The target is the HicA toxin of a toxin-antitoxin system from Alphaproteobacteria.

Target sequence: MEKEAKTDAELEDMILQRLLIGGVFVSVRRDEILGWRPMVVTAPKHTRNAQELADKIAAELRKKFTLKD

Starting nanobody, numbered sequentially along the chain: QVQLVESGGGLVQAGGSLRLSCAASGSVSNIIYMGWYRQAPGKQRELVAAIGKYDATRYADSVKGRFTISRDNAKNTVYLQMNSLKPGDTAVYYCNLGQRRGRLQEGYWGQGTQVTVSS

The predicted pose of the binder on its target:
Amino acid sequence: MEKEAKTDAELEDMILQRLLIGGVFVSVRRDEILGWRPMVVTAPKHTRNAQELADKIAAELRKKFTLKD
Amino acid sequence: QVQLVESGGGLVQAGGSLRLSCAASGSVSNIIYMGWYRQAPGKQRELVAAIGKYDATRYADSVKGRFTISRDNAKNTVYLQMNSLKPGDTAVYYCNLGQRRGRLQEGYWGQGTQVTVSS
């Protein structure tokens, strides 16, 4: 199964528009095991699980997309 | 340098309706999401509703079935239709925008509009 390569910015925006949490920024980084993963840079205090939600979203996106070299 | 202009707030009787609008202007680019948060005196700012680029929405449990978020992409404007208002909906409502401008992730907040629901 071939996956489509996306830039870090494209993957970040795909995650952000699915999270729908104001005040959150996401940085997509290369990962030796997963290929790529999101890192939540800021989060509102009342949504302490923003990283967990971003990881779940990334797991679904990773089925279709790789991080472009 | 994006400006968010909120309108439509005010005083309304319980059971009534209001429609909030928020228009984005300035260096508006690839909008990723827009939404509404609210803050009552002595409380933390909380999500009310948000809408993403591909029609994904998120609502607070306390407003589901009563509030509807929508947007007009041509006008860079988000709306919040608030029906069956309760005194507990009294708060300052803030517009929020997240966008991509070049390689930057940017977030903006409006100045807020007061909604007061009388019993």
């Amino acid at each position: 199964m071939e996956k489509e390569a996306k830039t870090d910015a494209e993957l970040e925006d795909m995650i952000l528009q699915r999270l729908l949490i104001g005040g959150v920024f996401v940085s997509v980084r290369r990962d030796e095991i997963l290929g790529w993963r999101p890192m939540v840079v800021t989060a509102p205090k009342h949504t302490r699980n923003a990283q967990e939600l971003a990881d779940k979203i990334a797991a679904e996106l990773r089925k279709k997309f790789t991080l472009k070299d | 340098q994006v400006q968010l202009v909120e309108s439509g707030g005010g005083l309304v009787q319980a059971g009534g309706s209001l429609r909030l609008s928020c228009a984005a202007s300035g260096s508006v680019s690839n909008i990723i999401y827009m939404g509404w948060y609210r803050q009552a005196p002595g409380k933390q700012r909380e999500l009310v509703a948000a809408i993403g680029k591909y029609d994904a929405t998120r609502y607070a449990d306390s407003v589901k079935g009563r509030f509807t978020i929508s947007r007009d992409n041509a006008k860079n404007t988000v709306y919040l239709q608030m029906n069956s208002l309760k005194p507990g909906d009294t708060a300052v409502y803030y517009c929020n925008l997240g966008q991509r401008r070049g390689r930057l992730q940017e977030g903006y907040w409006g100045q807020g509009t007061q909604v007061t629901v009388s019993s």

Every structure and every binding outcome described here is a computed prediction; none has been measured.

## Design 1: positions 98 and 101

The first design changes two residues of the binder's CDR3 loop: glycine 98 to leucine and arginine 101 to valine. Together they are predicted to improve binding over the starting design, so both are carried forward in the current lead. Gly98 has no side chain and makes no steady contact with the target. Leu98 now packs against the target's Leu16 and Phe25, a greasy side chain meeting greasy neighbors, which probably helps. Position 101 touches nothing steadily before or after, so its share is unknown. Elsewhere, the binder's Tyr33 gives up its packing on Gly22 and its side chain hydrogen-bonds to the backbone of Ile21, while Ala56 gains packing and a backbone hydrogen bond to Gln17.

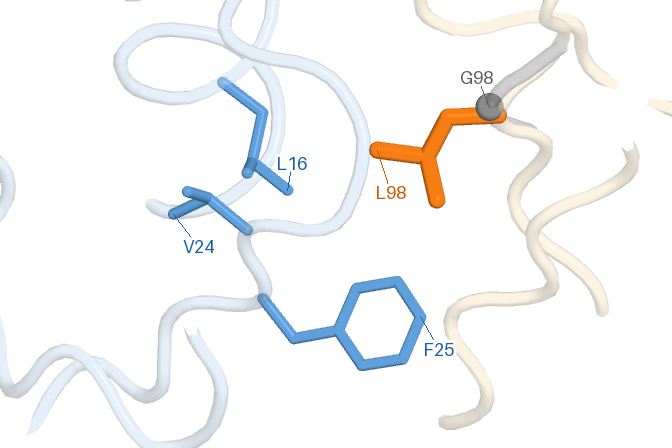
Glycine 98 to leucine, with the old residue in gray, the new one in orange and the target's Leu16, Val24 and Phe25 in blue. Here and below, any dashes link polar atoms that lie close in one sampled model; the description keeps to bonds found in a majority of the models.

## Design 2: positions 32 and 52

Here the swaps are isoleucine 32 to leucine in CDR1 and glycine 52 to threonine in CDR2. Predicted affinity increases again, and this design becomes the current lead. Ile32 packs on the target's Asp13, Leu16 and Gln17; Leu32 keeps Asp13 and Gln17, loses Leu16, and adds a hydrogen bond from its own backbone to Gln17. Gly52 only grazes Gln17 and Leu20, whereas Thr52 packs firmly on Gln17. A plausible reason for the gain is that threonine supplies a side chain where glycine has none, but the two swaps come together and neither can be credited alone. Nearby, Lys53, Tyr54 and Ala56 each lose a contact with Gln17.

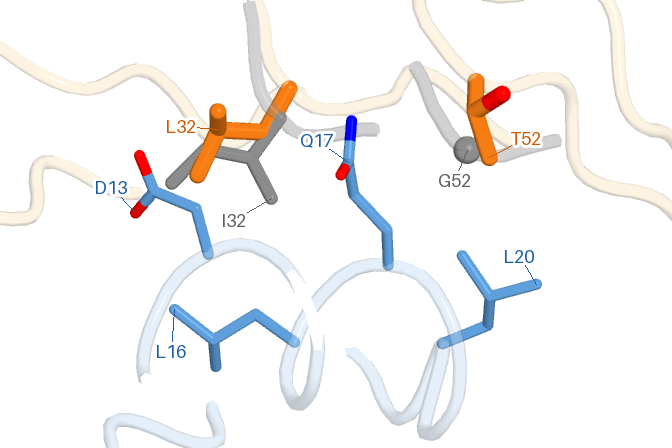
Isoleucine 32 to leucine and glycine 52 to threonine, beside the target's Asp13, Leu16, Gln17 and Leu20.

## Design 3: positions 98 and 103

Two CDR3 residues change: leucine 98 to tryptophan and arginine 103 to methionine. The pair is predicted to be severely damaging, and the current lead stays. In that lead, Leu98 packs on the target's Leu16 and Phe25, and Arg103 forms salt bridges with Asp8 and Glu12. The model of the new design gives no trustworthy pose, so its contacts can't be read. Methionine carries no charge and cannot replace those salt bridges, which may account for part of the loss; the much larger tryptophan may contribute too.

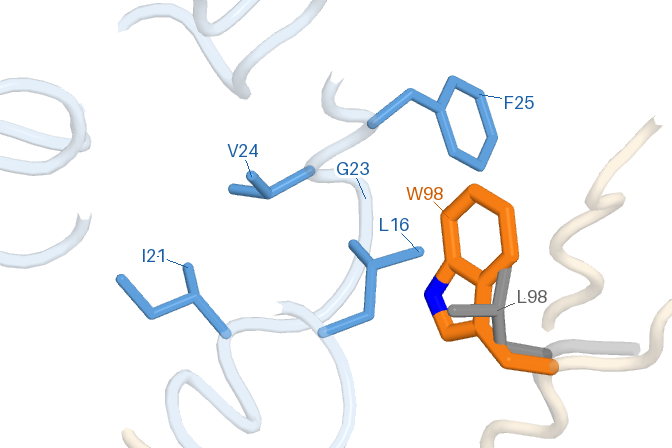
Leucine 98 to tryptophan, laid onto the earlier design's pose, near the target's Leu16, Ile21, Gly23, Val24 and Phe25.

## Design 4: positions 32 and 105

This design combines leucine 32 to serine in CDR1 with glutamine 105 to valine in CDR3. Predicted affinity decreases sharply, so neither swap is kept. Leu32 had been packing on the target's Asp13 and Gln17. Gln105 does several jobs in the current lead: it hydrogen-bonds to Glu12 and to the backbone of Val26, and it packs on Leu16 and Phe25. Valine's side chain cannot hydrogen-bond at all, a likely cost at position 105. With no dependable pose for the variant, the two effects can't be separated.

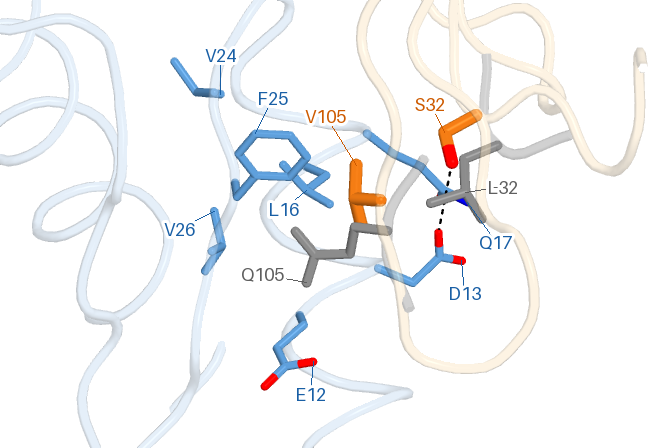
Glutamine 105 to valine and leucine 32 to serine, with the target's Glu12, Asp13, Leu16, Gln17, Val24, Phe25 and Val26.

## Design 5: positions 96, 100 and 107

Three swaps fall in CDR3: asparagine 96 to tyrosine, arginine 100 to lysine, and glycine 107 to glutamate. As a set they are predicted to impair binding badly, and the current lead is unchanged. Arg100 is its busiest contact here, with salt bridges to the target's Asp13 and Glu12, a side-chain hydrogen bond to the backbone of Ala9, and packing on Ala9. Asn96 and Gly107 make only glancing contact, with Gly22 and Gly23 and with Phe25 respectively. Lysine keeps the positive charge, so charge alone may not be enough at position 100, though the other two swaps could equally be to blame. The predicted pose is too uncertain to say.

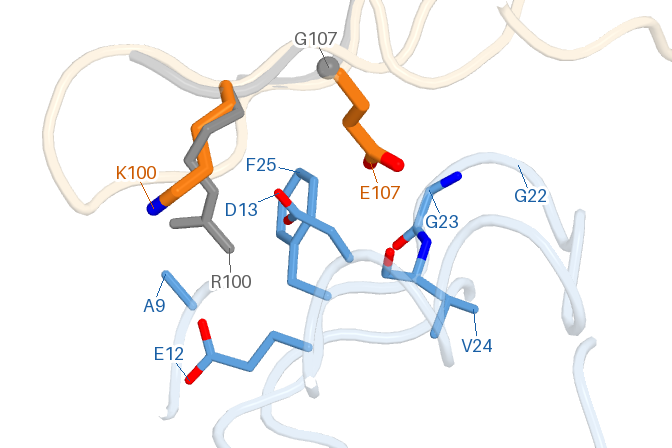
Arginine 100 to lysine and glycine 107 to glutamate, laid onto the earlier design's pose, near the target's Ala9, Glu12, Asp13, Gly22, Gly23, Val24 and Phe25.

## Design 6: positions 100 and 107

The same two CDR3 positions, 100 and 107, take different residues: arginine 100 to serine and glycine 107 to alanine. A large drop in affinity is predicted, and the swaps are dropped. Serine is short and uncharged, so it cannot form the salt bridges that Arg100 makes with the target's Glu12 and Asp13; that is the likeliest source of trouble. Gly107 merely skims Phe25, and alanine is the smallest side chain that could be added there. Even so, the pair was tried together, and no reliable pose shows what either one does.

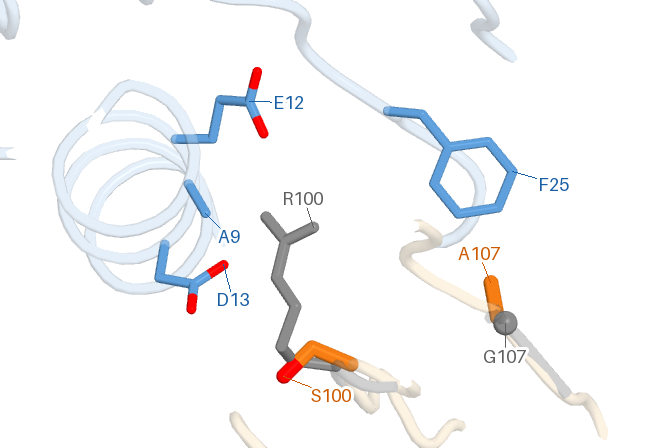
Arginine 100 to serine and glycine 107 to alanine, laid onto the earlier design's pose, beside the target's Ala9, Glu12, Asp13 and Phe25.

## Design 7: positions 32, 54 and 98

One residue changes in each CDR loop: leucine 32 to tryptophan, tyrosine 54 to asparagine, and leucine 98 to phenylalanine. The combination is predicted to be strongly damaging, leaving the current lead in place. Leu32 packs on the target's Asp13 and Gln17, Leu98 on Leu16 and Phe25, and Tyr54 has only a faint touch on Gln17. Both leucines give way to larger aromatic rings, and the extra bulk may not fit where leucine does. The model settles on no convincing pose, so this remains a guess, and the part played by asparagine 54 is open.

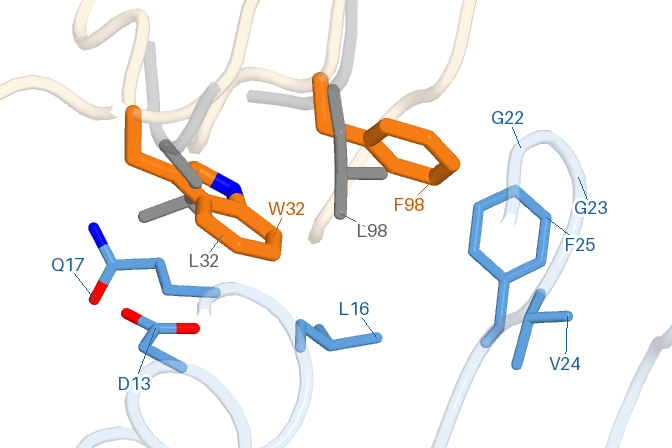
Leucine 32 to tryptophan and leucine 98 to phenylalanine, laid onto the earlier design's pose, near the target's Asp13, Leu16, Gln17, Gly22, Gly23, Val24 and Phe25.

## Design 8: positions 50 and 105

The swaps are alanine 50 to leucine in CDR2 and glutamine 105 to methionine in CDR3. Binding is predicted to suffer heavily, and the current lead holds. Ala50 packs on the target's Leu20, and Gln105 combines packing on Leu16 and Phe25 with hydrogen bonds to Glu12 and the backbone of Val26. Methionine is close to glutamine in length but lacks its polar amide, so the loss of those hydrogen bonds is a reasonable suspect. The larger leucine at position 50 is another, and the unsettled pose cannot decide between them.

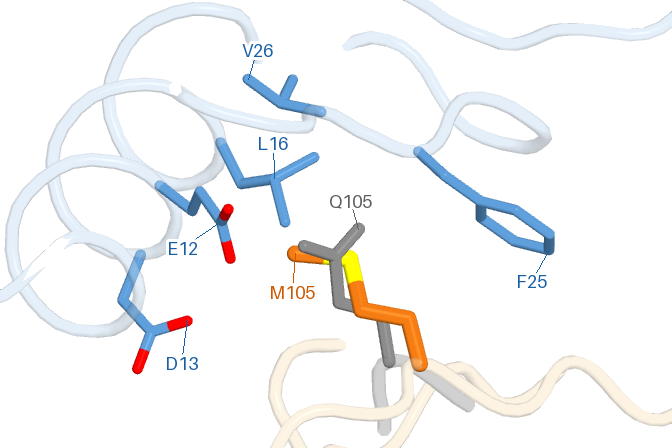
Glutamine 105 to methionine, with the target's Glu12, Asp13, Leu16, Phe25 and Val26.

## Design 9: positions 106 and 107

Neighboring CDR3 residues change here, glutamate 106 to valine and glycine 107 to leucine. Predicted affinity falls steeply, and neither swap survives. The contacts don't explain the size of the drop, since both original residues only brush the target's Phe25. One possibility is that the loop itself is disturbed: glycine allows backbone shapes that leucine does not. No well-defined pose is available to test that idea.

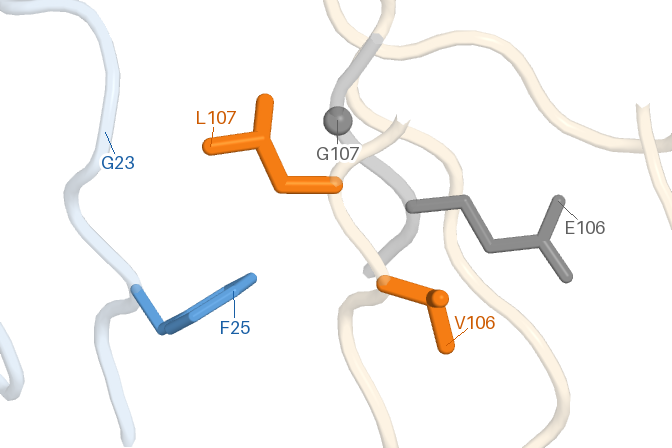
Glycine 107 to leucine and glutamate 106 to valine, near the target's Gly23 and Phe25.

## Design 10: positions 32, 50 and 58

This design takes leucine 32 to asparagine in CDR1, with alanine 50 to phenylalanine and arginine 58 to serine in CDR2. The trio is predicted to be highly damaging, so the current lead stands. In it, Leu32 packs on the target's Asp13 and Gln17, Ala50 packs on Leu20, and Arg58 packs on Leu20 while its side chain hydrogen-bonds to the backbone of Arg18 and Leu19. Serine is much shorter than arginine and probably cannot cover the same ground. Phenylalanine is also far bulkier than alanine, and without a credible pose the three changes can't be told apart.

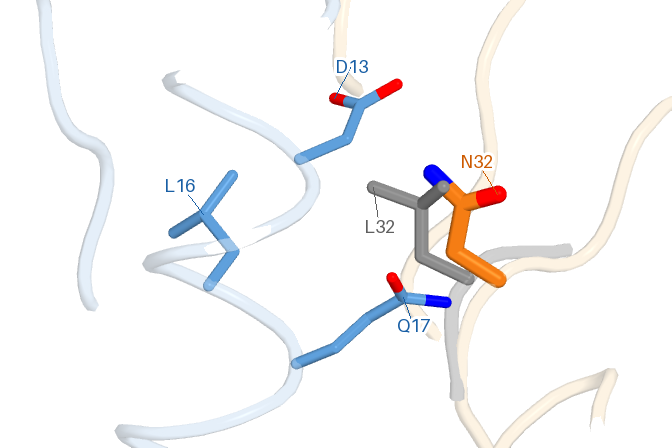
Leucine 32 to asparagine, laid onto the earlier design's pose, beside the target's Asp13, Leu16 and Gln17.

## Design 11: positions 32 and 52

Leucine 32 goes to isoleucine in CDR1, and threonine 52 goes to asparagine in CDR2. Predicted affinity decreases, plainly though not drastically, and the current lead remains. This time the contacts can be read, and some look richer: Ile32 packs on the target's Leu16 as well as Asp13 and Gln17, and Asn52 adds a side-chain hydrogen bond to the backbone of Gln17. Against that, Leu32's backbone hydrogen bond to Gln17 disappears, Tyr33 no longer packs on Leu16, and Tyr37 and Arg58 each lose a hydrogen bond to the target's backbone. Those scattered losses may outweigh the local gains.

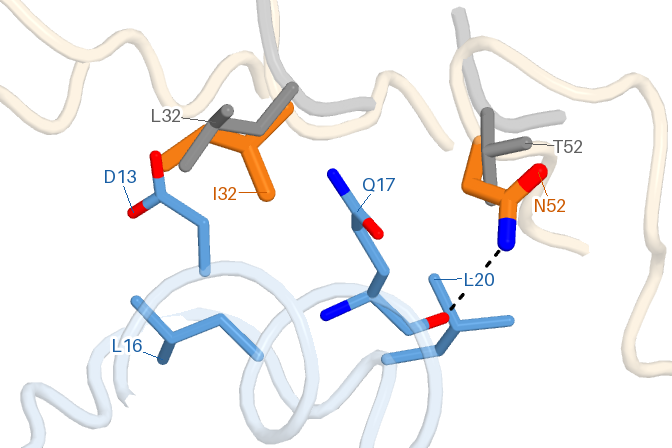
Leucine 32 to isoleucine and threonine 52 to asparagine, with the target's Asp13, Leu16, Gln17 and Leu20.

## Design 12: positions 32 and 100

The two swaps are leucine 32 to asparagine in CDR1 and arginine 100 to serine in CDR3. They are predicted to impair binding severely, and the current lead is kept. Arg100 sits against the target's Ala9, Glu12 and Asp13, and Leu32 against Asp13 and Gln17. Serine again removes the positive charge that faces Glu12 and Asp13, which probably matters. Asparagine 32 may add to the harm, but the variant has no clear pose in which to see it.

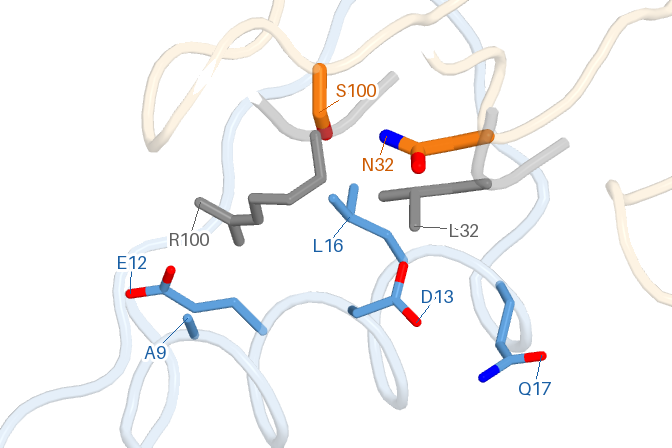
Arginine 100 to serine and leucine 32 to asparagine, near the target's Ala9, Glu12, Asp13, Leu16 and Gln17.

## Design 13: positions 100, 103 and 106

Three CDR3 residues change together: arginine 100 to lysine, arginine 103 to histidine, and glutamate 106 to serine. The result is a large predicted loss of affinity, and the current lead goes on unchanged. Arg100 pairs with the target's Glu12 and Asp13, and Arg103 with Asp8 and Glu12; Glu106 hardly meets Phe25. Histidine is mostly uncharged at neutral pH, so it is likely a weaker partner for those acids. Whether lysine 100 or serine 106 also does harm can't be judged from such an uncertain pose.

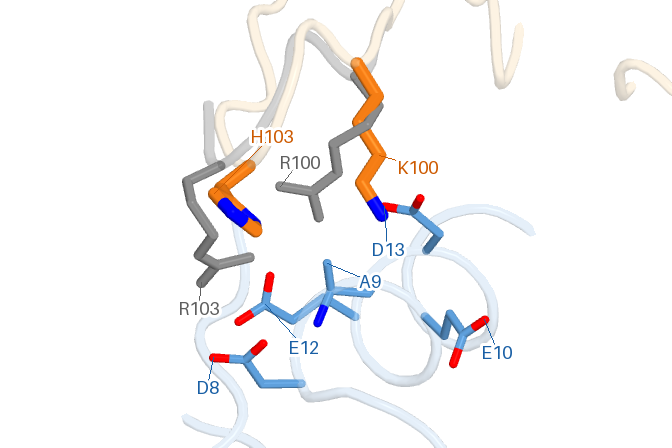
Arginine 100 to lysine and arginine 103 to histidine, laid onto the earlier design's pose, beside the target's Asp8, Ala9, Glu10, Glu12 and Asp13.

## Design 14: positions 29, 54 and 55

Serine 29 goes to threonine in CDR1, while tyrosine 54 goes to aspartate and aspartate 55 to glycine in CDR2. The set is predicted to be advantageous, and all three swaps enter the current lead. The contacts don't explain why. None of the new residues holds the target steadily; Tyr54 had only grazed Gln17, and the other two originals made no steady contact. Tyr33 even loses its packing on the target's Leu16. The benefit belongs to the set, with no way to share it out.

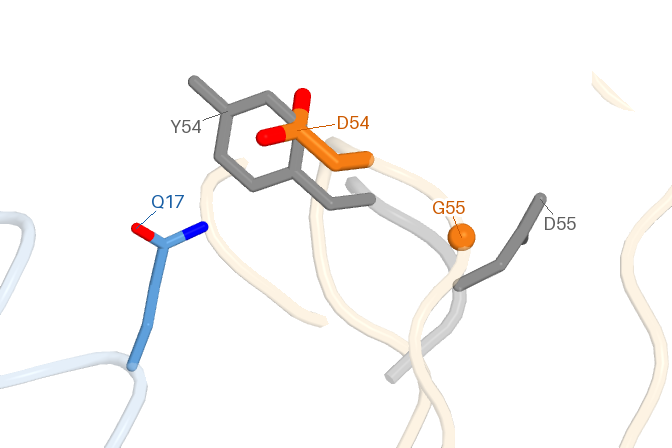
Tyrosine 54 to aspartate and aspartate 55 to glycine, near the target's Gln17.

## Design 15: positions 53, 100 and 106

The swaps are lysine 53 to histidine in CDR2, with arginine 100 to valine and glutamate 106 to methionine in CDR3. Predicted affinity drops by a large margin, and the current lead stays put. The binder is modelled in a different pose, with Val100 packing on the target's Gln51, Glu52 and Asp55 instead of meeting Ala9, Glu12 and Asp13. Valine has no charge to pair with Glu12 and Asp13, which may help explain why the original placement is lost. Lys53 and Glu106 had made only marginal contacts, and their replacements make no steady ones.

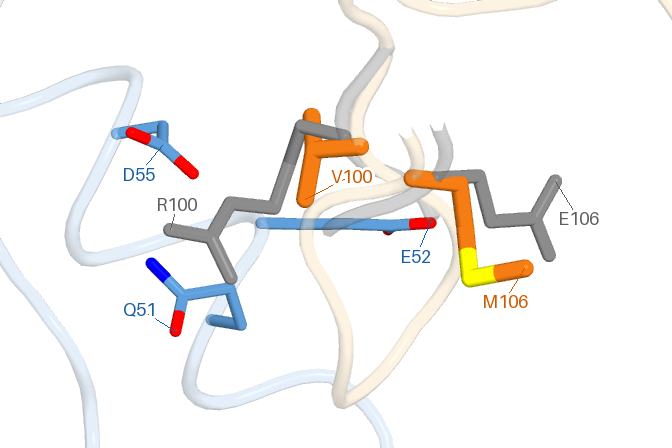
Arginine 100 to valine and glutamate 106 to methionine, with the old binder laid onto the new pose, near the target's Gln51, Glu52 and Asp55.

## Design 16: positions 32, 96 and 103

This design changes leucine 32 to isoleucine in CDR1, and asparagine 96 to phenylalanine and arginine 103 to tryptophan in CDR3. It is predicted to bind less well than the current lead, by a clear but not extreme margin, and is set aside. Ile32 packs on the target's Leu16 and Gln17 in addition to Asp13, and Phe96 packs on Gly22, where Asn96 barely reached. Trp103, however, makes no steady contact, so the salt bridges from Arg103 to Asp8 and Glu12 are gone. Losing that charge pairing may cost more than the added packing returns.

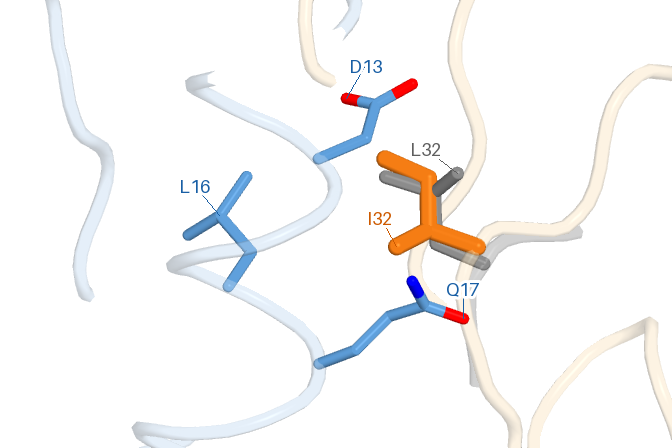
Leucine 32 to isoleucine, beside the target's Asp13, Leu16 and Gln17.

## Design 17: positions 32 and 106

Leucine 32 to tyrosine in CDR1 is joined by glutamate 106 to methionine in CDR3. Together they are predicted to be very damaging, so the current lead is retained. Leu32 packs on the target's Asp13 in this lead, and Glu106 has only a slight touch on Phe25. Tyrosine is larger than leucine and may be hard to accommodate, but the pose is too poorly defined to confirm it, and methionine 106 could share the blame.

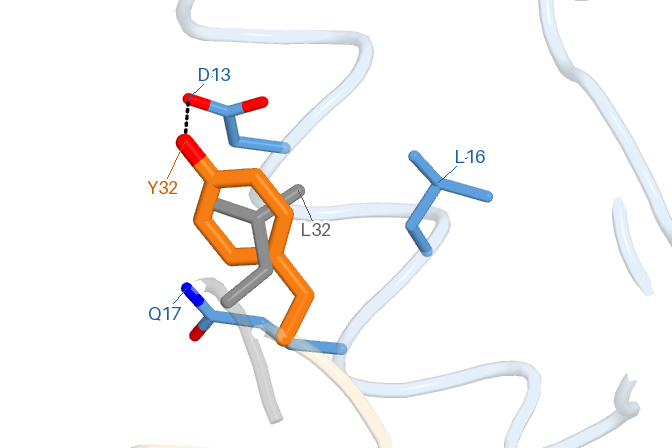
Leucine 32 to tyrosine, near the target's Asp13, Leu16 and Gln17.

## Design 18: positions 58 and 98

Arginine 58 goes to leucine in CDR2 and leucine 98 to tyrosine in CDR3. A severe loss of binding is predicted, and the current lead is untouched. Arg58's side chain hydrogen-bonds to the backbone of the target's Arg18 and Leu19 and packs on Leu20; Leu98 packs on Leu16 and Phe25. Leucine can still pack but cannot hydrogen-bond through its side chain, a probable weakness at position 58. Tyrosine 98 brings both a ring and a polar group to a greasy spot, and no firm pose reveals which swap hurts more.

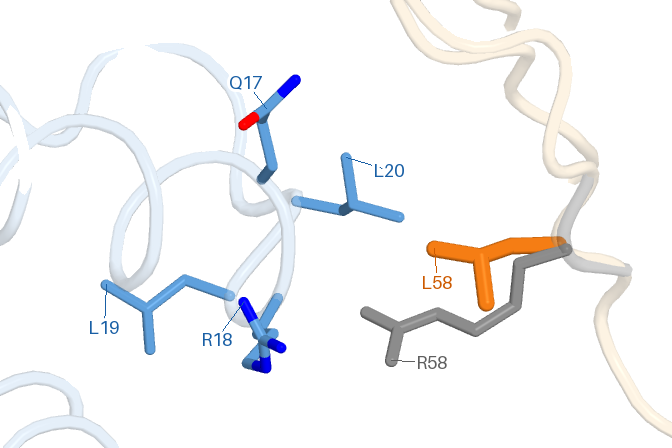
Arginine 58 to leucine, laid onto the earlier design's pose, with the target's Gln17, Arg18, Leu19 and Leu20.

## Design 19: positions 33 and 103

The swaps here are tyrosine 33 to leucine in CDR1 and arginine 103 to methionine in CDR3. Predicted affinity decreases greatly, and neither is adopted. Leu33 still packs on the target's Leu20, just as Tyr33 does, so that contact gives no sign of the damage. Met103 makes no steady contact, and the salt bridges to Asp8 and Glu12 vanish with the arginine's charge, the more visible likely cause. A contribution from the lost tyrosine ring can't be excluded.

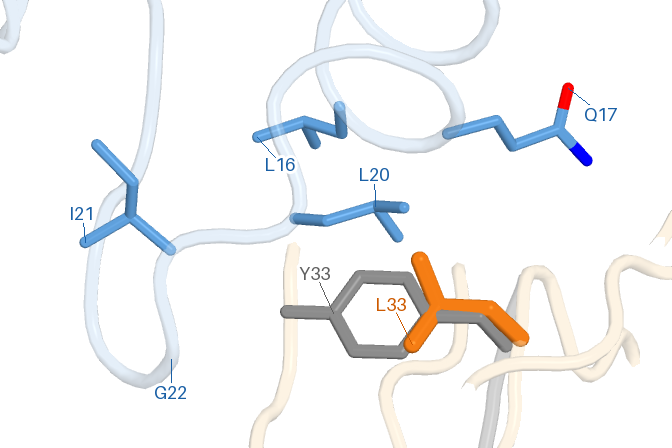
Tyrosine 33 to leucine, near the target's Leu16, Gln17, Leu20, Ile21 and Gly22.

## The best design and what this target wants

The best design overall is design 14, which is predicted to bind far better than the starting nanobody. It carries Thr29, Leu32, Thr52, Asp54, Gly55, Leu98 and Val101.

Final sequence: QVQLVESGGGLVQAGGSLRLSCAASGSVTNILYMGWYRQAPGKQRELVAAITKDGATRYADSVKGRFTISRDNAKNTVYLQMNSLKPGDTAVYYCNLLQRVGRLQEGYWGQGTQVTVSS

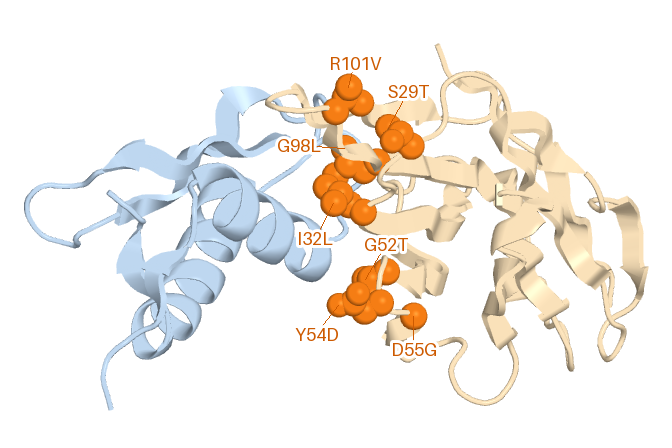
The whole final complex, with the target in pale blue, the binder in pale orange, and the side chains that differ from the start as orange spheres.

The predictions favor a binder that pairs positive charge with the target's acidic patch and sets modest greasy side chains beside it. Arginine is the residue to keep at positions 100 and 103, facing Asp8, Glu12 and Asp13. Every replacement tried at either position came in a losing design, including lysine at 100, though always alongside other swaps.

Position 98 favors leucine, which packs on Leu16 and Phe25. Glycine leaves that contact unmade, and designs with tryptophan, phenylalanine or tyrosine there all fared much worse. Position 105 favors glutamine, which can pack and hydrogen-bond at once; valine and methionine both appeared in heavily losing pairs.

Around Leu20, the predictions favor small alanine at position 50 and arginine at 58, whose side chain reaches the target's backbone. Tyr33 also packs there, and its one replacement, leucine, came in a losing pair. Tyr37, Leu47 and Trp109 complete this side of the interface but were never varied.

At position 32, leucine is the best choice seen. Isoleucine made more contacts in two designs that still lost, while polar or aromatic replacements accompanied larger losses. Threonine at 52 is favored over glycine and asparagine, with the same caution about paired swaps. More contacts do not guarantee a better prediction.

Finally, glycine 107 and glutamate 106 are best left alone. They barely meet the target, yet changing just those two together was predicted to be very costly. The helpful changes at 29, 54 and 55 also lie outside the steady contacts, so residues beyond the interface deserve attention even when the model can't say why they matter.